Edits to a nanobody against ubiquitin-like protein 4A

The target is the ubiquitin-like domain of Xenopus tropicalis ubiquitin-like protein 4A.

Target sequence: MQLTVKALKGKEANIQVSEGDTVLAVKRLVEEKLKVPVSQQRLLFRGKALADEHCLAHYSIGPGSRLNLMVKEQVA

Starting nanobody, numbered sequentially rather than by an antibody scheme: EVQLVESGGGLVQPGRSLTLSCAASGSSISDALMGWYRQAPGKQRELVAAIVRTDTEYADSVKGRFTISRDNAKNSIYLQMNSLRPEDTALYYCARMDDEDEDGYYWGQGTQVTVSS

Computed backbone of the complex, before any changes:
Amino acid sequence: MQLTVKALKGKEANIQVSEGDTVLAVKRLVEEKLKVPVSQQRLLFRGKALADEHCLAHYSIGPGSRLNLMVKEQVA
Amino acid sequence: EVQLVESGGGLVQPGRSLTLSCAASGSSISDALMGWYRQAPGKQRELVAAIVRTDTEYADSVKGRFTISRDNAKNSIYLQMNSLRPEDTALYYCARMDDEDEDGYYWGQGTQVTVSS
């Protein structure tokens, strides 16, 4: 299934995933496409932060879903 | 429904500070993505700062000068703007990502910030 990931600053990427993929696996694809390190990614779906260990099906993310990406400000 | 009301804008001299406030009603903001956006005349609306839980993001042009914060007890977010410059002049909007619409945001009416001598 295809998802759209939109960074808050406006860049978008389309990624191919499965409902059984973890949020972490999605972050690795986002790093490849948008060049944002996994450690700096906060992925959101419908305004809620996604946990790395859960699969996409856990959040009811389906075909054509849109995710938002925050690029975290590093502390210190 | 969700309503956002901004306040704290005004006319200030360069180098001064302002604090913007955004009071939310209709839903808790504690787990929501909240943010400040701004739109200068003739420009597109741009991200200034965003916050979800303890994670923040800032536009490059405001890093080190602006600080976003959240007070869950008051259901509000704030933007502390220090060392203001003329290029910070814009209409500043509070925003909340919609928890029912993947592409939607709730927007406030905006508060004008003008930085001029």

Every structure and effect reported here is a computed prediction, not a measurement.

(1) The first mutant makes D31→S + D103→P in the starting binder, which is the template until a mutant improves on it. D31 in CDR1 grazes target G47 and K48, and D103 in CDR3 forms a salt bridge with target R66. The prediction flags a possible affinity loss. P103 has no stable partner, and binder E102 leaves target F45. Proline may restrict the loop's shape, although D31→S could also contribute.

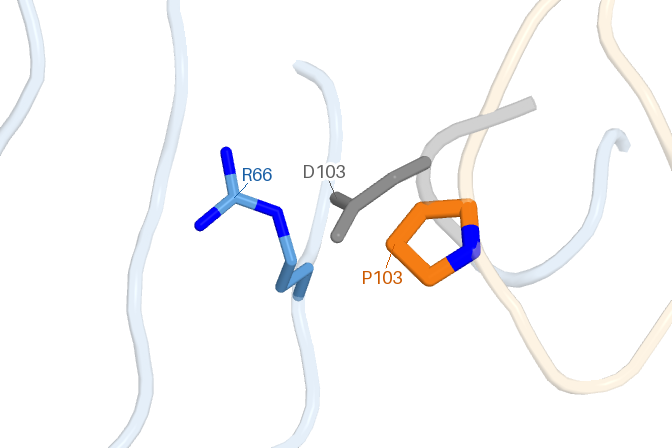
D103→P beside target R66, with the old side chain gray, the new one orange and target residues blue. Dashes in these pictures mark polar contacts in a single prediction; a bond that most other predictions lack is treated as absent in the text.

(2) In D55→E + D98→S, CDR2 residue D55 initially pairs with target R42 and rests against K72, while D98 in CDR3 skims target R46 and G47. The predicted verdict is improved binding, and this mutant becomes the template. E55 forms salt bridges with both target R42 and K72, while S98 stays peripheral. Glutamate's longer reach plausibly helps, but neither edit is isolated.

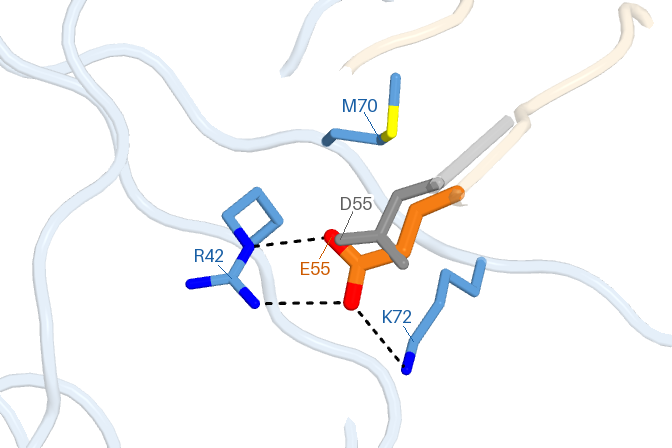
D55→E with target R42, M70 and K72.

(3) S98→Y places an aromatic ring where serine only brushes target R46 and G47. The computed binding outcome, relative to the template, is a large loss. Y98 gains a backbone hydrogen bond to target G47, while binder M97 loses target L44, G47 and N68. The bulky ring probably forces CDR3 into a less favorable arrangement.

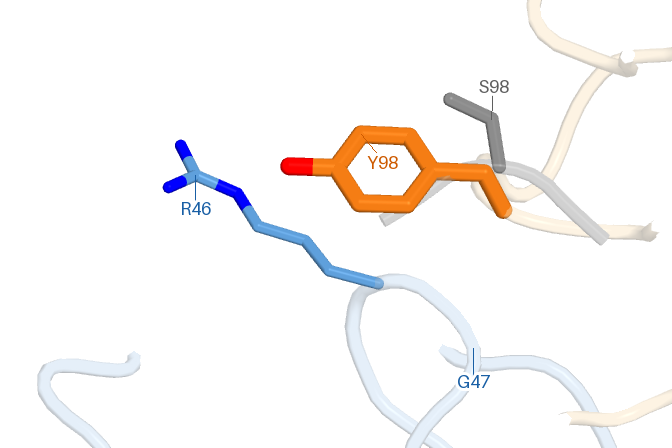
S98→Y with target R46 and G47.

(4) T56→A + E57→D shortens two CDR2 residues. T56 lies loosely along target M70 to E73, and E57 contacts target K9 and V71, hydrogen-bonding to the latter's backbone. One would expect this mutant to bind much more weakly than the template. A56 adds a backbone bond to target E73 and D57 a salt bridge to target K9, but binder D60 loses its own bridge to that lysine, and binder L33 and M97 leave target L44. These losses may outweigh the new polar contacts.

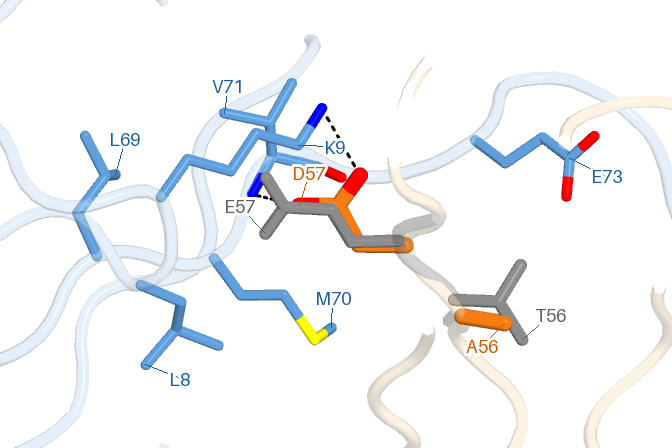
T56→A + E57→D with target K9, M70, V71 and E73.

(5) S98→W puts the largest side chain in place of the serine bordering target R46 and G47. The prediction flags a possible large drop in affinity. W98 meets target R46 and bonds to the G47 backbone, but binder E102 loses its hold on target F45 and R66. As with tyrosine, bulk here seems to disturb the rest of CDR3.

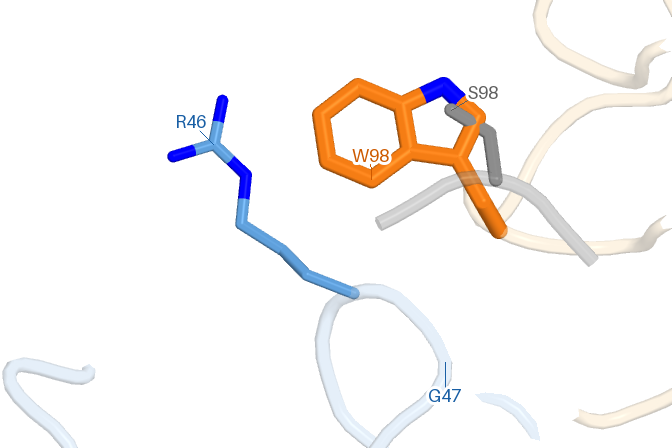
S98→W with target R46 and G47.

(6) E55→L + E57→D removes the charge that bridges target R42 and K72 and shortens the residue lying against target K9 and V71. The modelled verdict is sharply reduced binding. No reliable pose emerges, so new contacts cannot be assigned. Losing the acid is a plausible cause, although E57→D also features in the unfavorable fourth mutant.

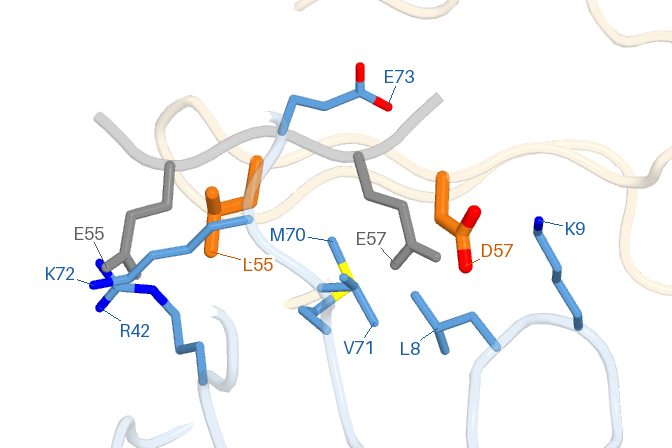
E55→L + E57→D with target K9, R42, V71 and K72.

(7) E102→D shortens a CDR3 acid that touches target F45 and R46 and bonds to the R66 backbone. Against the template, the predicted binding outcome is a wash, and the edit is not kept. D102 retains the target F45 contact and the backbone bond and forms a salt bridge with target R46. Either acid appears to suit this basic patch.

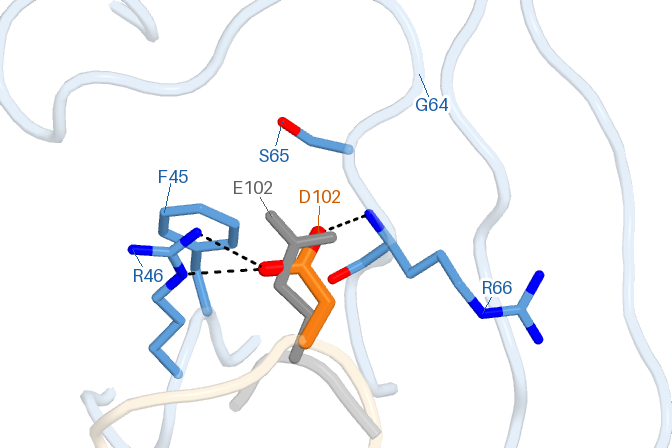
E102→D with target F45, R46 and R66.

(8) D103→L replaces the acid paired with target R66 by a hydrophobic residue. One would expect this mutant to bind about as tightly as the template, which stays in place. L103 lies against target K6 and R66. The salt bridge seems dispensable, perhaps because contact with these long side chains compensates.

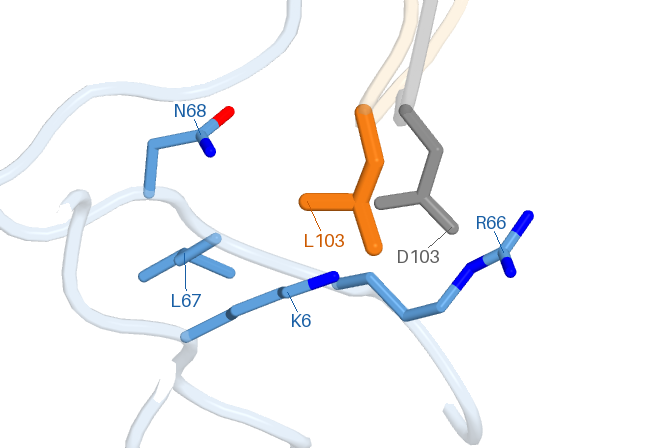
D103→L with target K6, R66 and N68.

(9) D99→F + D103→I removes two CDR3 acids, one grazing target R46 and the other paired with target R66. The prediction flags a possible steep affinity loss. F99 makes only glancing contacts, I103 has no lasting partner, and binder M97 loses target L44, G47 and N68. Since leucine is tolerated at 103, the new ring or isoleucine's branching is a likelier cause than the missing bridge.

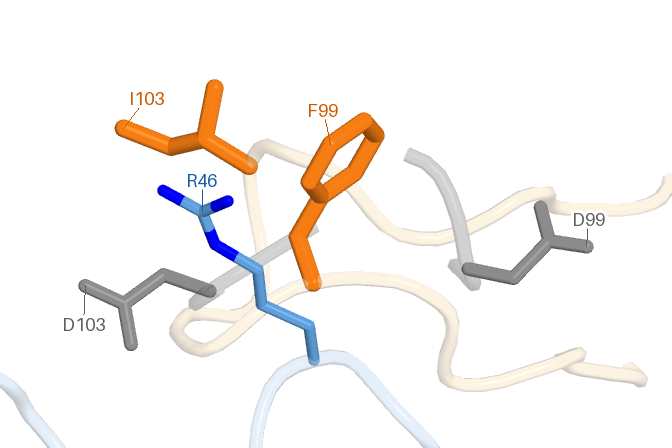
D99→F + D103→I near target R46, with the old binder laid onto the new pose.

(10) T56→V + S98→E alters two lightly engaged residues, T56 beside target M70 to E73 and S98 beside target R46 and G47. The computed verdict is improved binding, and both edits enter the template. V56 makes a backbone bond with target E73, while E98 remains peripheral. Binder L33 bonds to the target G47 backbone and binder V52 regains target L44, which may explain the gain. Binder M97 sheds the same contacts as in mutants 3 and 9, so their loss need not be harmful.

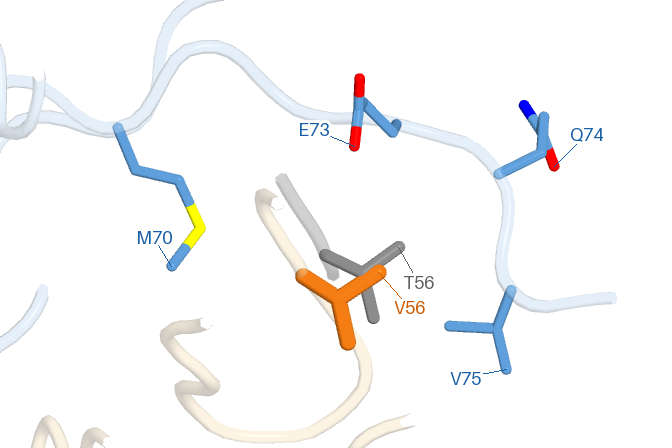
T56→V with target M70, E73, Q74 and V75.

(11) V52→L + E100→D edits two loops. V52 in CDR2 sits on target L44 and M70, while E100 in CDR3 contacts target F45, pairs with R46 and bonds to the R66 backbone. The predicted binding outcome, relative to the template, is a loss. L52 trades target L44 for R42, and D100 keeps only a contact with target R66. The shorter acid may lack reach, though leucine could also fit poorly.

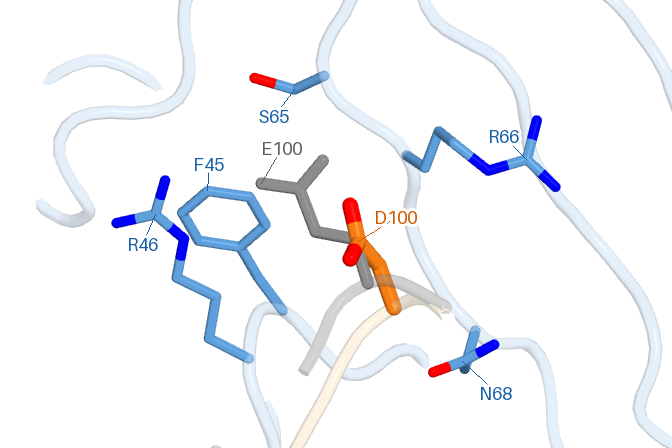
E100→D with target F45, R46 and R66.

(12) I51→N + T54→I changes two CDR2 residues, the first just reaching target M70 and the second lacking a stable partner. One would expect binding as tight as the template's, and neither edit is retained. The contacts are essentially unchanged, suggesting that these side chains contribute little to the interface.

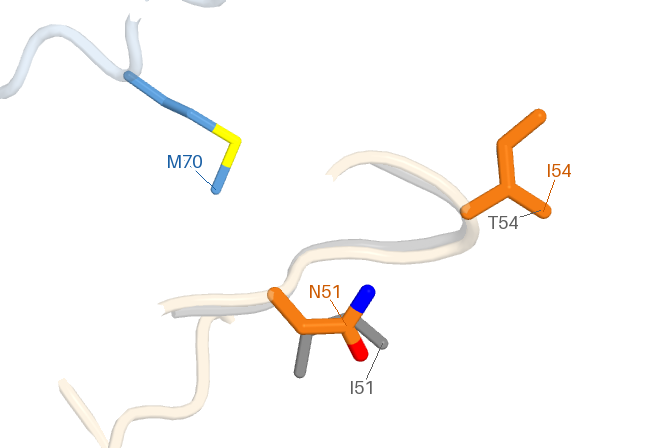
I51→N + T54→I with target M70.

(13) V52→A + Y58→A trims two CDR2 side chains. V52 covers target L44 and M70, while Y58 leans on target E73 and uses its backbone to bond with target K9 and E73. The prediction flags a possible major affinity loss. The mutant cannot be placed on the target with confidence. Reduced packing is a reasonable explanation, but either edit could be responsible.

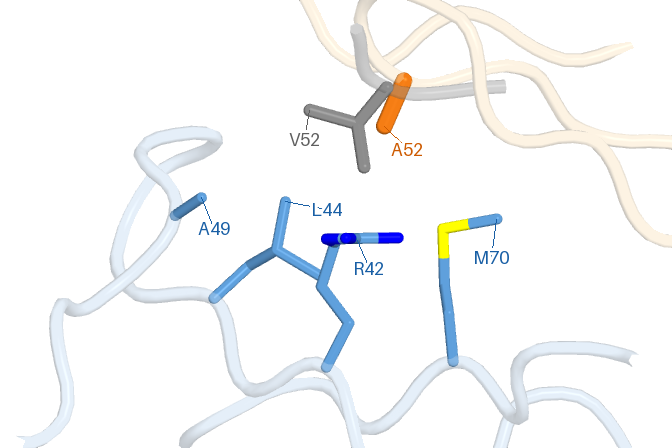
V52→A with target R42, L44, A49 and M70.

(14) V52→F enlarges the valine resting on target L44 and M70. The predicted verdict is improved binding, making this mutant the template. F52 spans target R42, L44 and A49, and binder E55 and E57 now contact target M70, although binder L33 releases target G47. The ring probably covers this largely hydrophobic surface more fully than valine does.

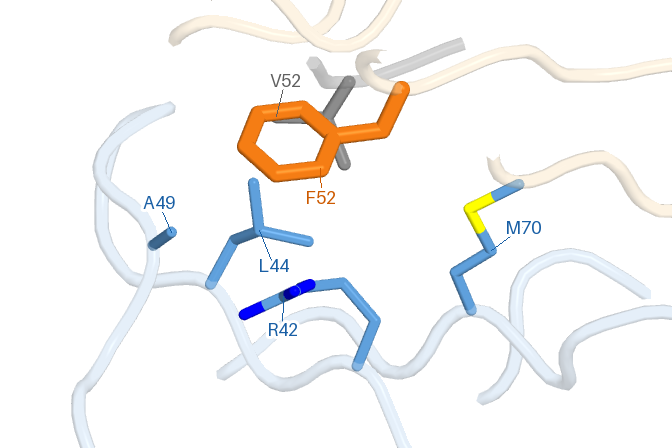
V52→F with target R42, L44, A49 and M70.

(15) R53→D + Y105→H reverses a positive CDR2 charge close to target R42 and replaces a CDR3 tyrosine hydrogen-bonded to target N68. The modelled binding outcome is a large loss against the template. Neither new residue holds a target contact, and binder E100 no longer lies against target F45 and R46. Any relief of charge repulsion is apparently outweighed, though the edits' effects cannot be separated.

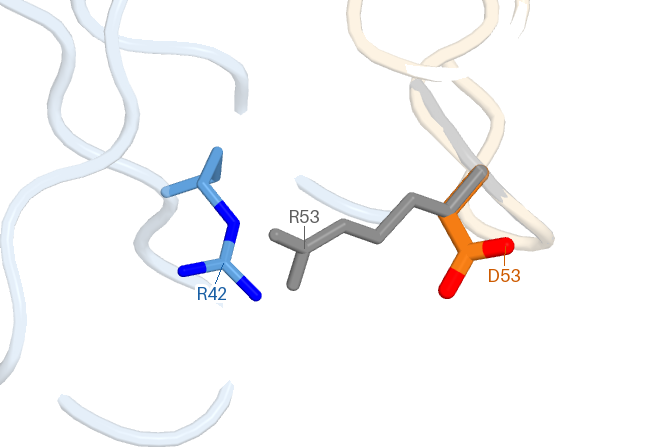
R53→D with target R42.

(16) F52→I + E55→D shrinks both the residue covering target R42, L44 and A49 and the acid bridging target R42 and K72. One would expect weaker binding than the template's. I52 touches target L44, A49 and M70 but misses R42, and D55 loses the salt bridge to target K72. Shorter reach at either position may account for the decline.

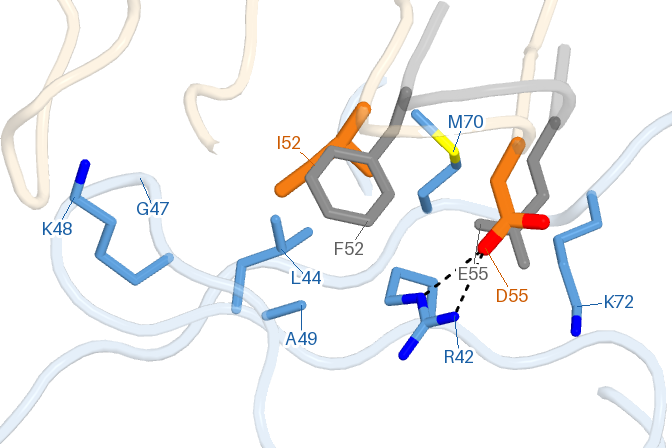
F52→I + E55→D with target R42, L44, A49, M70 and K72.

(17) A50→F + E98→W adds bulk at A50 in CDR2, which skims target L8 and M70, and at E98, which skims target R46 and G47. The prediction flags a possible severe affinity loss. There is no dependable pose to explain it. The result fits the earlier aromatic edits at 98, so the effect of F50 remains unknown.

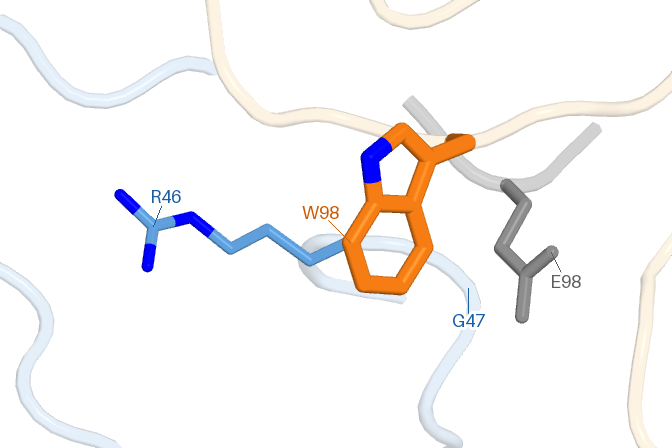
E98→W with target R46 and G47.

(18) E55→Q swaps the acid bridging target R42 and K72 for a neutral amide of similar size. The computed verdict is greatly reduced binding. Q55 still touches both residues and hydrogen-bonds to target R42, but both salt bridges vanish, as does the backbone bond from binder V56 to target E73. This single edit suggests that the charge itself matters.

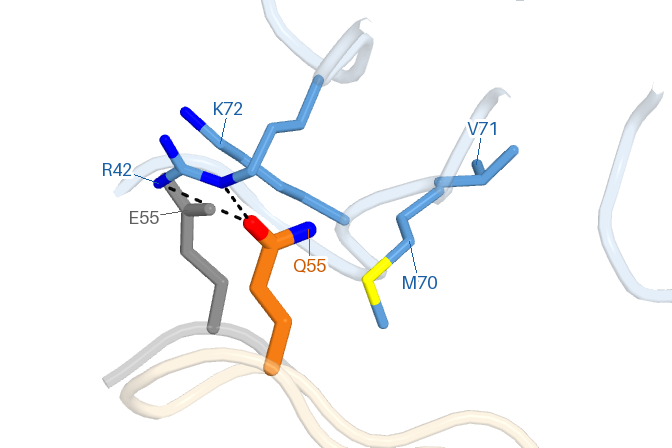
E55→Q with target R42, M70, V71 and K72.

The best design overall is mutant 14, which carries V52→F + D55→E + T56→V + D98→E and is predicted to bind far better than the starting nanobody.

Final sequence: EVQLVESGGGLVQPGRSLTLSCAASGSSISDALMGWYRQAPGKQRELVAAIFRTEVEYADSVKGRFTISRDNAKNSIYLQMNSLRPEDTALYYCARMEDEDEDGYYWGQGTQVTVSS

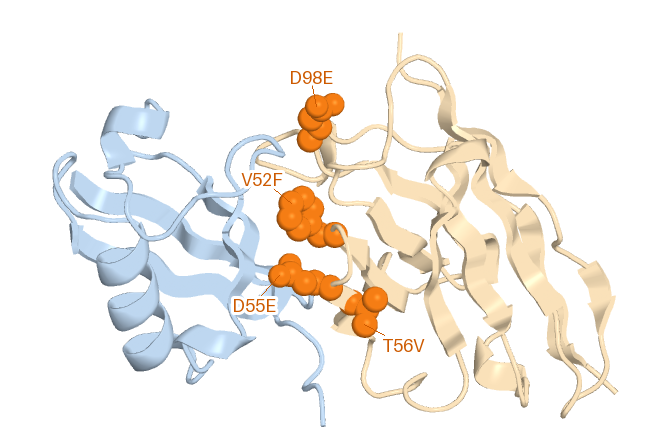
The final complex, with the target pale blue, the binder pale orange and side chains that differ from the start as orange spheres.

The predictions favor a binder that covers the hydrophobic surface around target L8, L44 and M70 and offers acids to the surrounding basic residues. Single edits give the clearest support to phenylalanine at binder position 52 and a negative charge at 55, where glutamate reaches both target R42 and K72. Binder L33, L47 and M97 cover target L8, and binder D60 and D101 pair with target K9 and R66 respectively, though none of these is tested by an edit. Paired edits lend weaker support to keeping binder V56, E57 and Y58 along target K9 and M70 to E73, binder E100 against target F45 and R46, and binder R53 and Y105.

The predictions disfavor large aromatics at binder position 98, where serine or an acid is accommodated, and neutral residues at 55. Mutants that shorten binder E57 or E100 also fare poorly. Binder positions 51, 54, 102 and 103 tolerate some change without a predicted gain.